# Substitutions in a minibinder against a Salinisphaera thioredoxin family protein

The target is a thioredoxin family protein from an unclassified Salinisphaera.

Target sequence: MIGTTRLTPQALEQRLADGGRPLLVTFIKPDCPWCERQIPQLEELAAQWGDRVDIALVDLADDPSLVQTHELRGAPTLMLFQDGQRLGVKNGFQRRQQLDAFLQHHAGDAA

Starting binder sequence: GEKEKYKKLIRALLKLYKEAGEGPKPSNDKEPSEEEKKIIKKLGITEDEFEDAKFLIRWVLRKKGYSYSEIKKLGKELMPDFLKELKKQ

Here is the predicted structure of the unmutated complex.
Amino acid sequence: MIGTTRLTPQALEQRLADGGRPLLVTFIKPDCPWCERQIPQLEELAAQWGDRVDIALVDLADDPSLVQTHELRGAPTLMLFQDGQRLGVKNGFQRRQQLDAFLQHHAGDAA
Amino acid sequence: GEKEKYKKLIRALLKLYKEAGEGPKPSNDKEPSEEEKKIIKKLGITEDEFEDAKFLIRWVLRKKGYSYSEIKKLGKELMPDFLKELKKQ
Repeated sequence: MIGTTRLTPQALEQRLADGGRPLLVTFIKPDCPWCERQIPQLEELAAQWGDRVDIALVDLADDPSLVQTHELRGAPTLMLFQDGQRLGVKNGFQRRQQLDAFLQHHAGDAA
Repeated sequence: GEKEKYKKLIRALLKLYKEAGEGPKPSNDKEPSEEEKKIIKKLGITEDEFEDAKFLIRWVLRKKGYSYSEIKKLGKELMPDFLKELKKQ
């Protein structure tokens, strides 16, 4: 399915272990206005990039230990993974153009 | 009192706005009203800054339990003061 996908922490762990296409994960939390604002930007991003990059949301309320695991400084936090490796991190709300630049830099033709 | 509640709202909005992280890029949300255009021009802010502020005000008021009509009224009252304080930052 093209678009953003909500992953459980267990599904995220499995997806990172499986590798494959680049994965853009956005870590979100409850009561987070910038998380709510981020989601429409990710949906727009998925319309353009969804055939080349998997785009997912992971809610920290589902497993707060992810903060330590991924050394998160806050929410939203966006991380780009490829074959289990973290390619880059963006802390805080990112607009569509910043997201395009981030993906182009790390995963331009990685379909 | 009411004056102190108002100041607390502005401080909460400033704190949340700063949590946005790196600077935002342009949005394509709804066009501002004529009153909103005057505020944008007068304060010398970007349309994106205005839309972000509008989003945060509405979000905070919704979380505090204000009705839709109250959010519209109070949002218009809070906006100029919030933006003025943002400009000082």

Nothing here rests on a binding measurement: every structure and every effect is a prediction.

## Helices 1 and 3 and the loop after helix 1

The first mutant is E19A+F55Q, and predicted binding is greatly reduced from that of the starting design, the initial reference. Binder Glu19, in helix 1, only grazes target Trp34, whereas Phe55, in helix 3, lies against target Pro33 and Arg37. The mutant cannot be placed reliably on the target. Trading an aromatic ring for a polar amide is the likelier cause, though the substitutions are not tested apart.

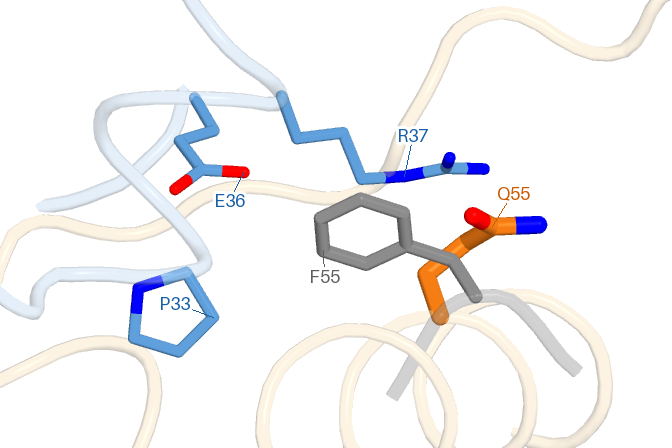
F55Q near target Pro33, Glu36 and Arg37, with the mutant laid onto the earlier pose, the old side chain gray, the new one orange and target residues blue. Dashes in these pictures mark polar contacts in a single prediction; the description keeps to bonds found in a majority of the models.

With A20Y+E22T+K25E, predicted binding is reduced. In the reference, binder Ala20 in helix 1 touches target Trp34 and shares a backbone hydrogen bond with Phe93. In the following loop, Glu22 brushes target Asn91, while Lys25 makes a backbone hydrogen bond to target Arg95 and rests against Gln98. A bulky tyrosine might fit poorly, or the charge reversal might disturb the loop, but the mutant's pose is too uncertain to say.

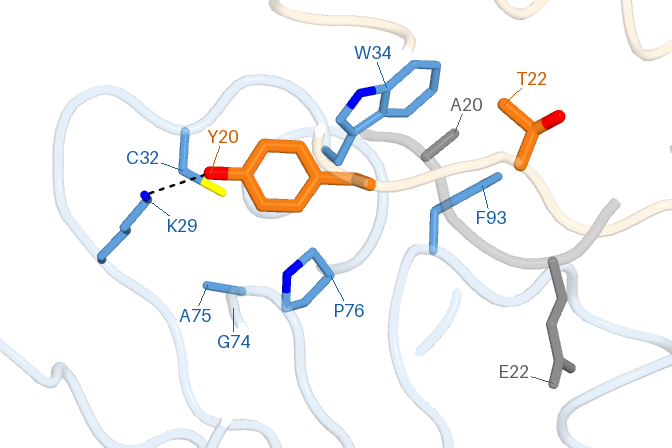
A20Y+E22T, with target residues including Trp34, Ala75 and Phe93.

L56M+K63H, both in helix 3, leaves predicted binding sharply reduced. Binder Leu56 sits against target Pro33 and Trp34, and Lys63 forms a salt bridge with target Asp31. Methionine is more flexible than leucine, and histidine is shorter than lysine and mostly neutral, so either contact could suffer. No dependable pose emerges.

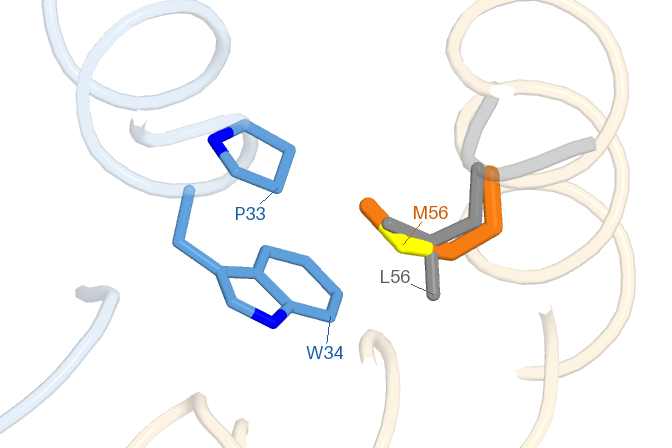
L56M beside target Pro33 and Trp34.

Next comes A20R+E51D, for which predicted binding is improved. Binder Arg20 keeps the Trp34 contact and the backbone bond to target Phe93, and now also lies against Phe93, although its charge comes close to target Arg95. In helix 3, Glu51 hardly reaches target Arg37, but the shorter Asp51 forms salt bridges with both Arg37 and Arg95. Binder Tyr17 gains contact with Trp34, while Lys25 loses its bond to Arg95. Added packing and better charge pairing may both contribute. This mutant becomes the reference.

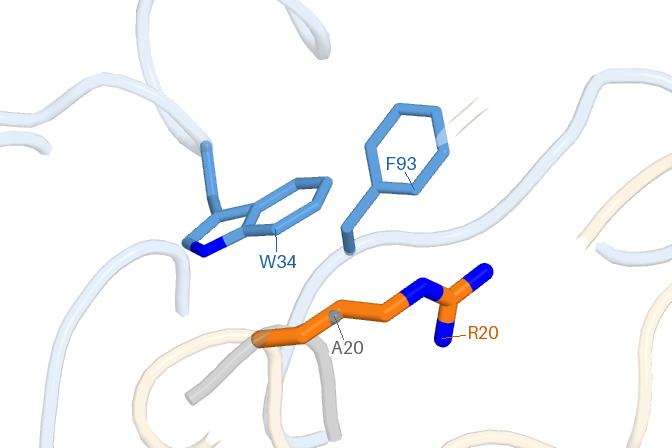
A20R beside target Trp34 and Phe93.

For L16V+L56I, predicted binding is reduced. Val16, in binder helix 1, keeps the leucine's contact with target Pro33 and its backbone hydrogen bond to Trp34. Ile56 still touches Trp34 but no longer Pro33. Binder Tyr17 also leaves Trp34, and Asp51 loses its salt bridges. Both new side chains branch at the beta carbon, which may change how the helices sit on the target.

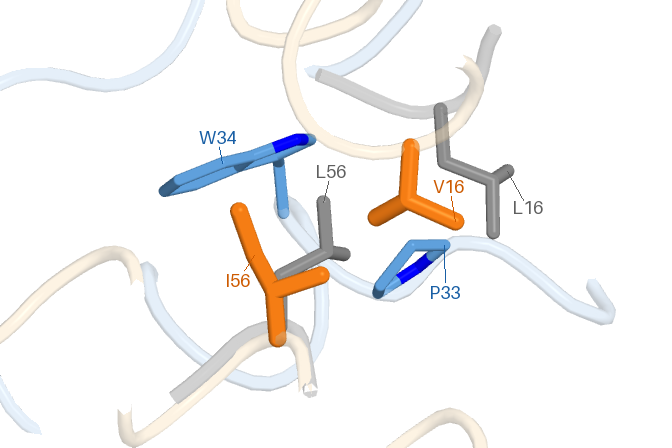
L16V+L56I next to target Pro33 and Trp34.

D52Q+F55K gives greatly reduced predicted binding. Binder Asp52, in helix 3, touches target Trp34 and pairs with Arg37 and Arg95, while Phe55 covers Pro33, Trp34 and Arg37. The mutant removes a negative charge and puts a positive one in place of the ring, a plausible mismatch for a surface bearing arginines. Its position on the target is unresolved.

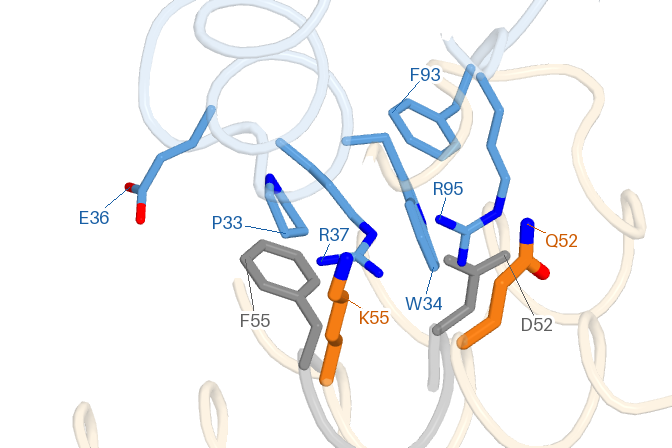
D52Q+F55K laid onto the earlier pose, with target residues including Pro33, Trp34, Arg37 and Arg95.

## The binder loop and the edges of the interface

In the G23N+R62K mutant, predicted binding is improved. Neither loop position 23 nor position 62 in helix 3 holds a consistent target contact before or after, since the starting design's bonds from Gly23 to target Gln98 and from Arg62 to target Glu36 have already lapsed. The contacts do not explain the gain. Both substitutions are carried forward.

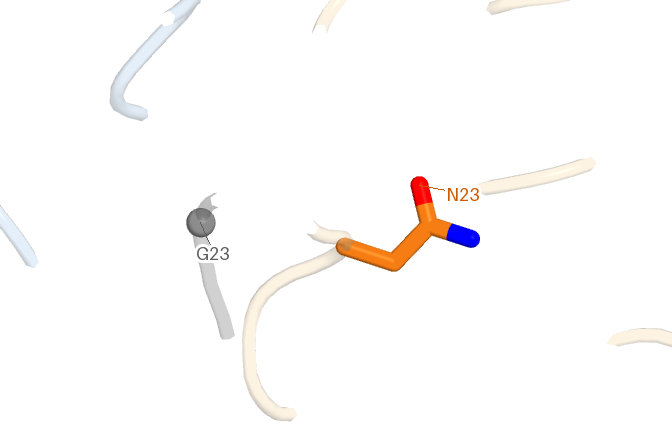
G23N, with the old binder laid onto the new pose and no target residue near enough to be drawn.

K25S+N28V+K42E yields improved predicted binding. Binder Ser25 rests against target Arg95, with which Lys25 has no lasting contact in the reference. Val28 in the loop and Glu42 in helix 2 stay clear of the target, like their predecessors. Elsewhere in the loop, Asp29 gains a salt bridge with Arg95, Ser27 hydrogen-bonds to target Gln97, and Pro24 swaps packing against Gln98 for a backbone bond to it. Binder Arg20 loses its packing against Phe93, and Asp48 its backbone bond to Arg95. Shedding two lysines may suit the target's arginines, but no single substitution can be credited. This is the new reference.

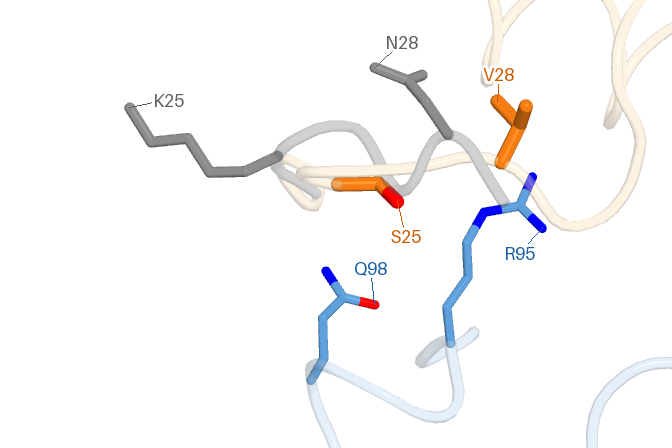
K25S+N28V, with target Arg95 and Gln98.

With E19L+N23D, predicted binding is strongly reduced. Binder position 19 stays marginal, with leucine just brushing target Trp34 and Ala75. In the current reference, Asn23 hydrogen-bonds to the backbone of target Phe93 and to Gln94, whereas Asp23 only skims Gln98. Aspartate lacks the amide that donates hydrogen bonds, which may account for this. The bonds from binder Pro24 to Gln98 and Ser27 to Gln97 also go, and new Arg95 contacts from Ser27 and Asp48 do not appear to compensate.

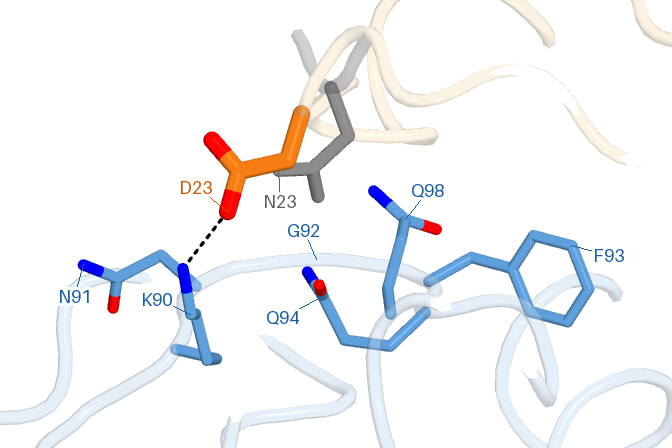
N23D, with target residues including Phe93, Gln94 and Gln98.

L16I+D29E results in much reduced predicted binding. Binder Ile16 preserves the contacts with target Pro33 and Trp34. Glu29, however, loses the salt bridge that Asp29 makes with target Arg95, and binder Asp48 pairs with that arginine instead. The charge is the same, so the longer side chain may misplace the carboxylate, although a cost from beta branching at position 16 cannot be excluded.

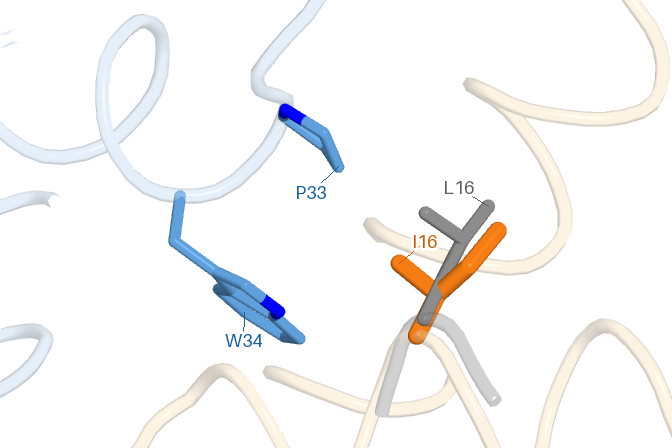
L16I beside target Pro33 and Trp34.

## Helix 3 opposite the target's Arg37 and Arg95

For D51S+F55V+L56Q, predicted binding is heavily reduced. Binder Asp51 bridges target Arg37 and Arg95, and Phe55 and Leu56 together cover Pro33 and Trp34. Serine removes the charge, valine shrinks the nonpolar surface and glutamine makes it more polar. Any of these could explain why no reliable complex is found.

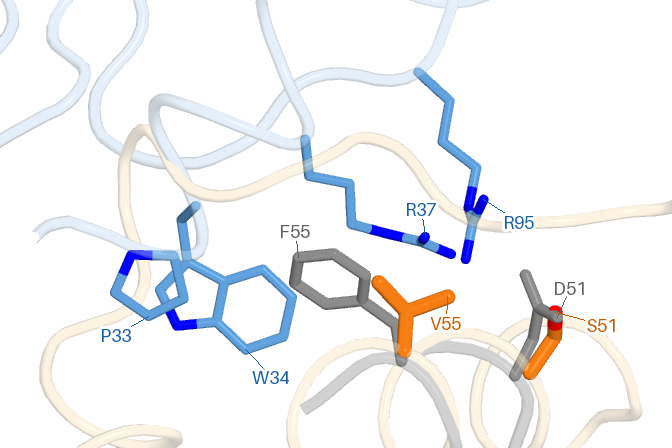
D51S+F55V laid onto the earlier pose, with target Pro33, Trp34, Arg37 and Arg95.

The D51N+K63L mutant shows greatly reduced predicted binding. Asparagine keeps the shape of binder Asp51 but not the charge that pairs with target Arg37 and Arg95, and leucine cannot replace the salt bridge from Lys63 to target Asp31. The pose becomes uncertain, which suggests that charge pairing matters at one or both positions.

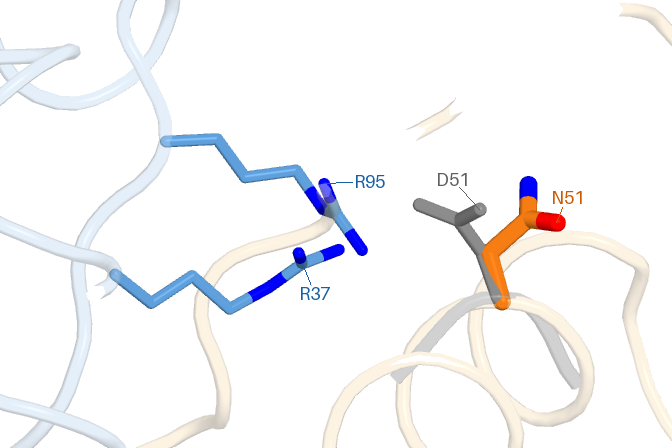
D51N laid onto the earlier pose, near target Arg37 and Arg95.

With P26A+D48S+L83F, predicted binding is improved. Binder Ala26 gives up the loop proline's contact with target Gln97. Position 48, in helix 3, only grazes target Arg95 as either aspartate or serine, and position 83, in helix 4, has no steady contact either way. Binder Tyr17 loses Trp34, and Ser27 its bond to Gln97. The contacts offer no reason for the gain, which might come from within the binder's own fold. The mutant takes over as the reference.

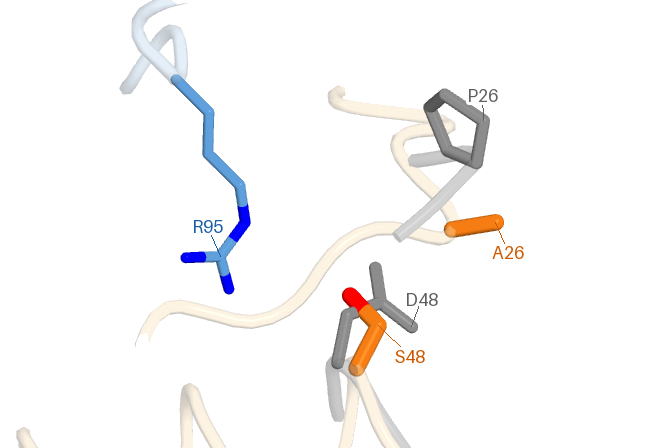
P26A+D48S near target Arg95, with the old binder laid onto the new pose.

## The binder surface around the target's Trp34

Y17E+P24E+S25N leads to sharply reduced predicted binding. The original binder residues touch the target only lightly: Tyr17 at Trp34, Pro24 at Gln98, and Ser25 at Arg95 and Gln98. None of their replacements holds a contact, and the binder shifts. Leu16 loses target Pro33 and Trp34, Arg20 loses Trp34, and the binder's terminal Gln89 meets that tryptophan instead. The replaced residues may help to position helix 1 and the loop.

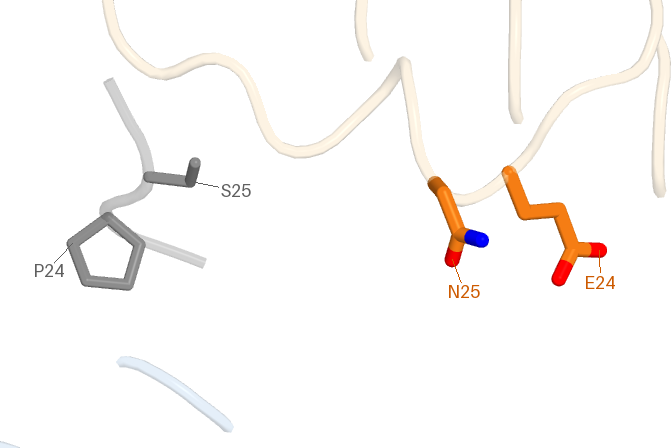
P24E+S25N, with the old binder laid onto the new pose and no target residue close enough to appear.

For R20H+S48D+W59Y, predicted binding is greatly reduced. Binder Arg20 contacts target Trp34 and bonds to the Phe93 backbone. Trp59, in helix 3, spans target Asp31, Pro33 and Glu36 and hydrogen-bonds to Glu36, a combination the smaller tyrosine may not reproduce. S48D restores a residue tolerated in earlier references, so the other two are likelier causes, but there is no trustworthy pose to check.

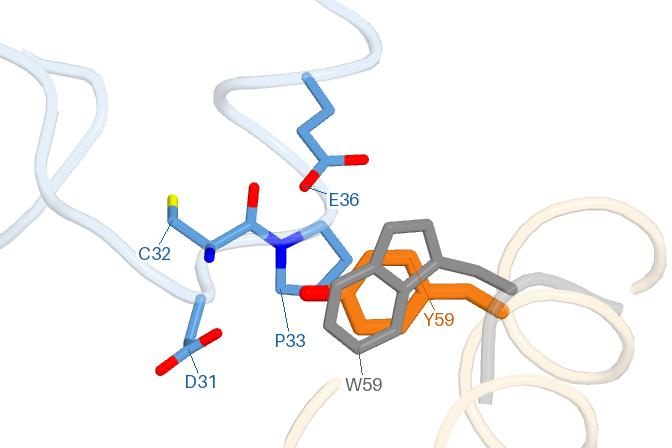
W59Y, with target Asp31, Cys32, Pro33 and Glu36.

E19L+F55A leaves predicted binding far reduced. Binder Glu19 has only faint contacts with target Lys29, Trp34 and Ala75, while alanine at position 55 removes the ring covering Pro33, Trp34 and Arg37. The binder has no well-defined placement. The lost ring is a plausible cause, though E19L also occurs in an earlier mutant with reduced predicted binding and may share responsibility.

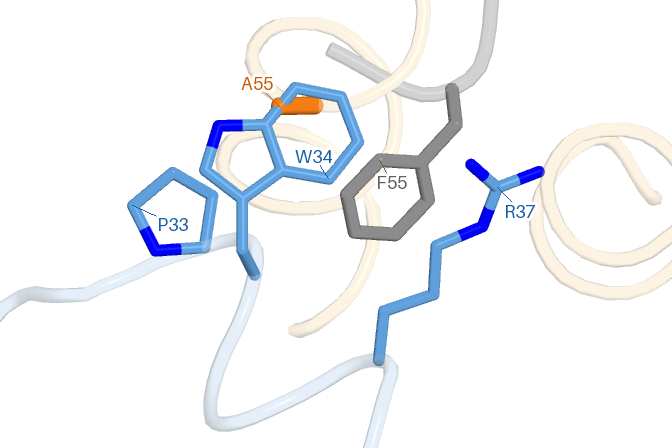
F55A laid onto the earlier pose, with target Pro33, Trp34 and Arg37.

## What the target asks of a binder

The best design overall carries A20R+G23N+K25S+P26A+N28V+K42E+D48S+E51D+R62K+L83F. Its predicted binding is greatly improved over the start, and its interface is modelled with confidence.

Final binder sequence: GEKEKYKKLIRALLKLYKERGENPSASVDKEPSEEEKKIIKELGITESEFDDAKFLIRWVLKKKGYSYSEIKKLGKELMPDFFKELKKQ

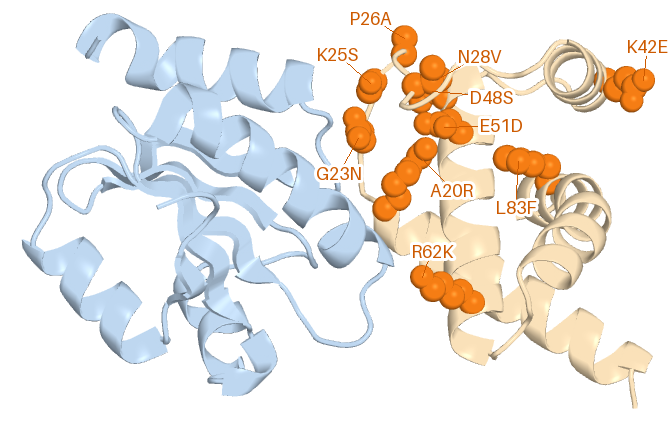
The whole final complex, with the target pale blue, the binder pale orange and side chains that differ from the start as orange spheres.

The predictions favor nonpolar cover for target Pro33 and Trp34, supplied by binder Leu16, Phe55 and Leu56, with Trp59 extending over Pro33 to hydrogen-bond with Glu36. They also favor short acidic side chains opposite target Arg37 and Arg95, where binder Asp29, Asp51 and Asp52 all form salt bridges. Along the target's Phe93 loop, binder Arg20 lies against Trp34 and bonds backbone to backbone with Phe93, Asn23 hydrogen-bonds to the Phe93 backbone and Gln98, and Ser27 makes a backbone bond to Arg95.

Every mutant changes several residues, so the cautions about single positions are inferences. The predictions disfavor smaller or polar replacements for binder Phe55, departures from leucine at 16 and 56, and replacement of Trp59 by tyrosine. They also argue against neutralizing Asp51 or Asp52, lengthening Asp29, making position 23 acidic, or replacing Lys63, which pairs with target Asp31 in earlier references.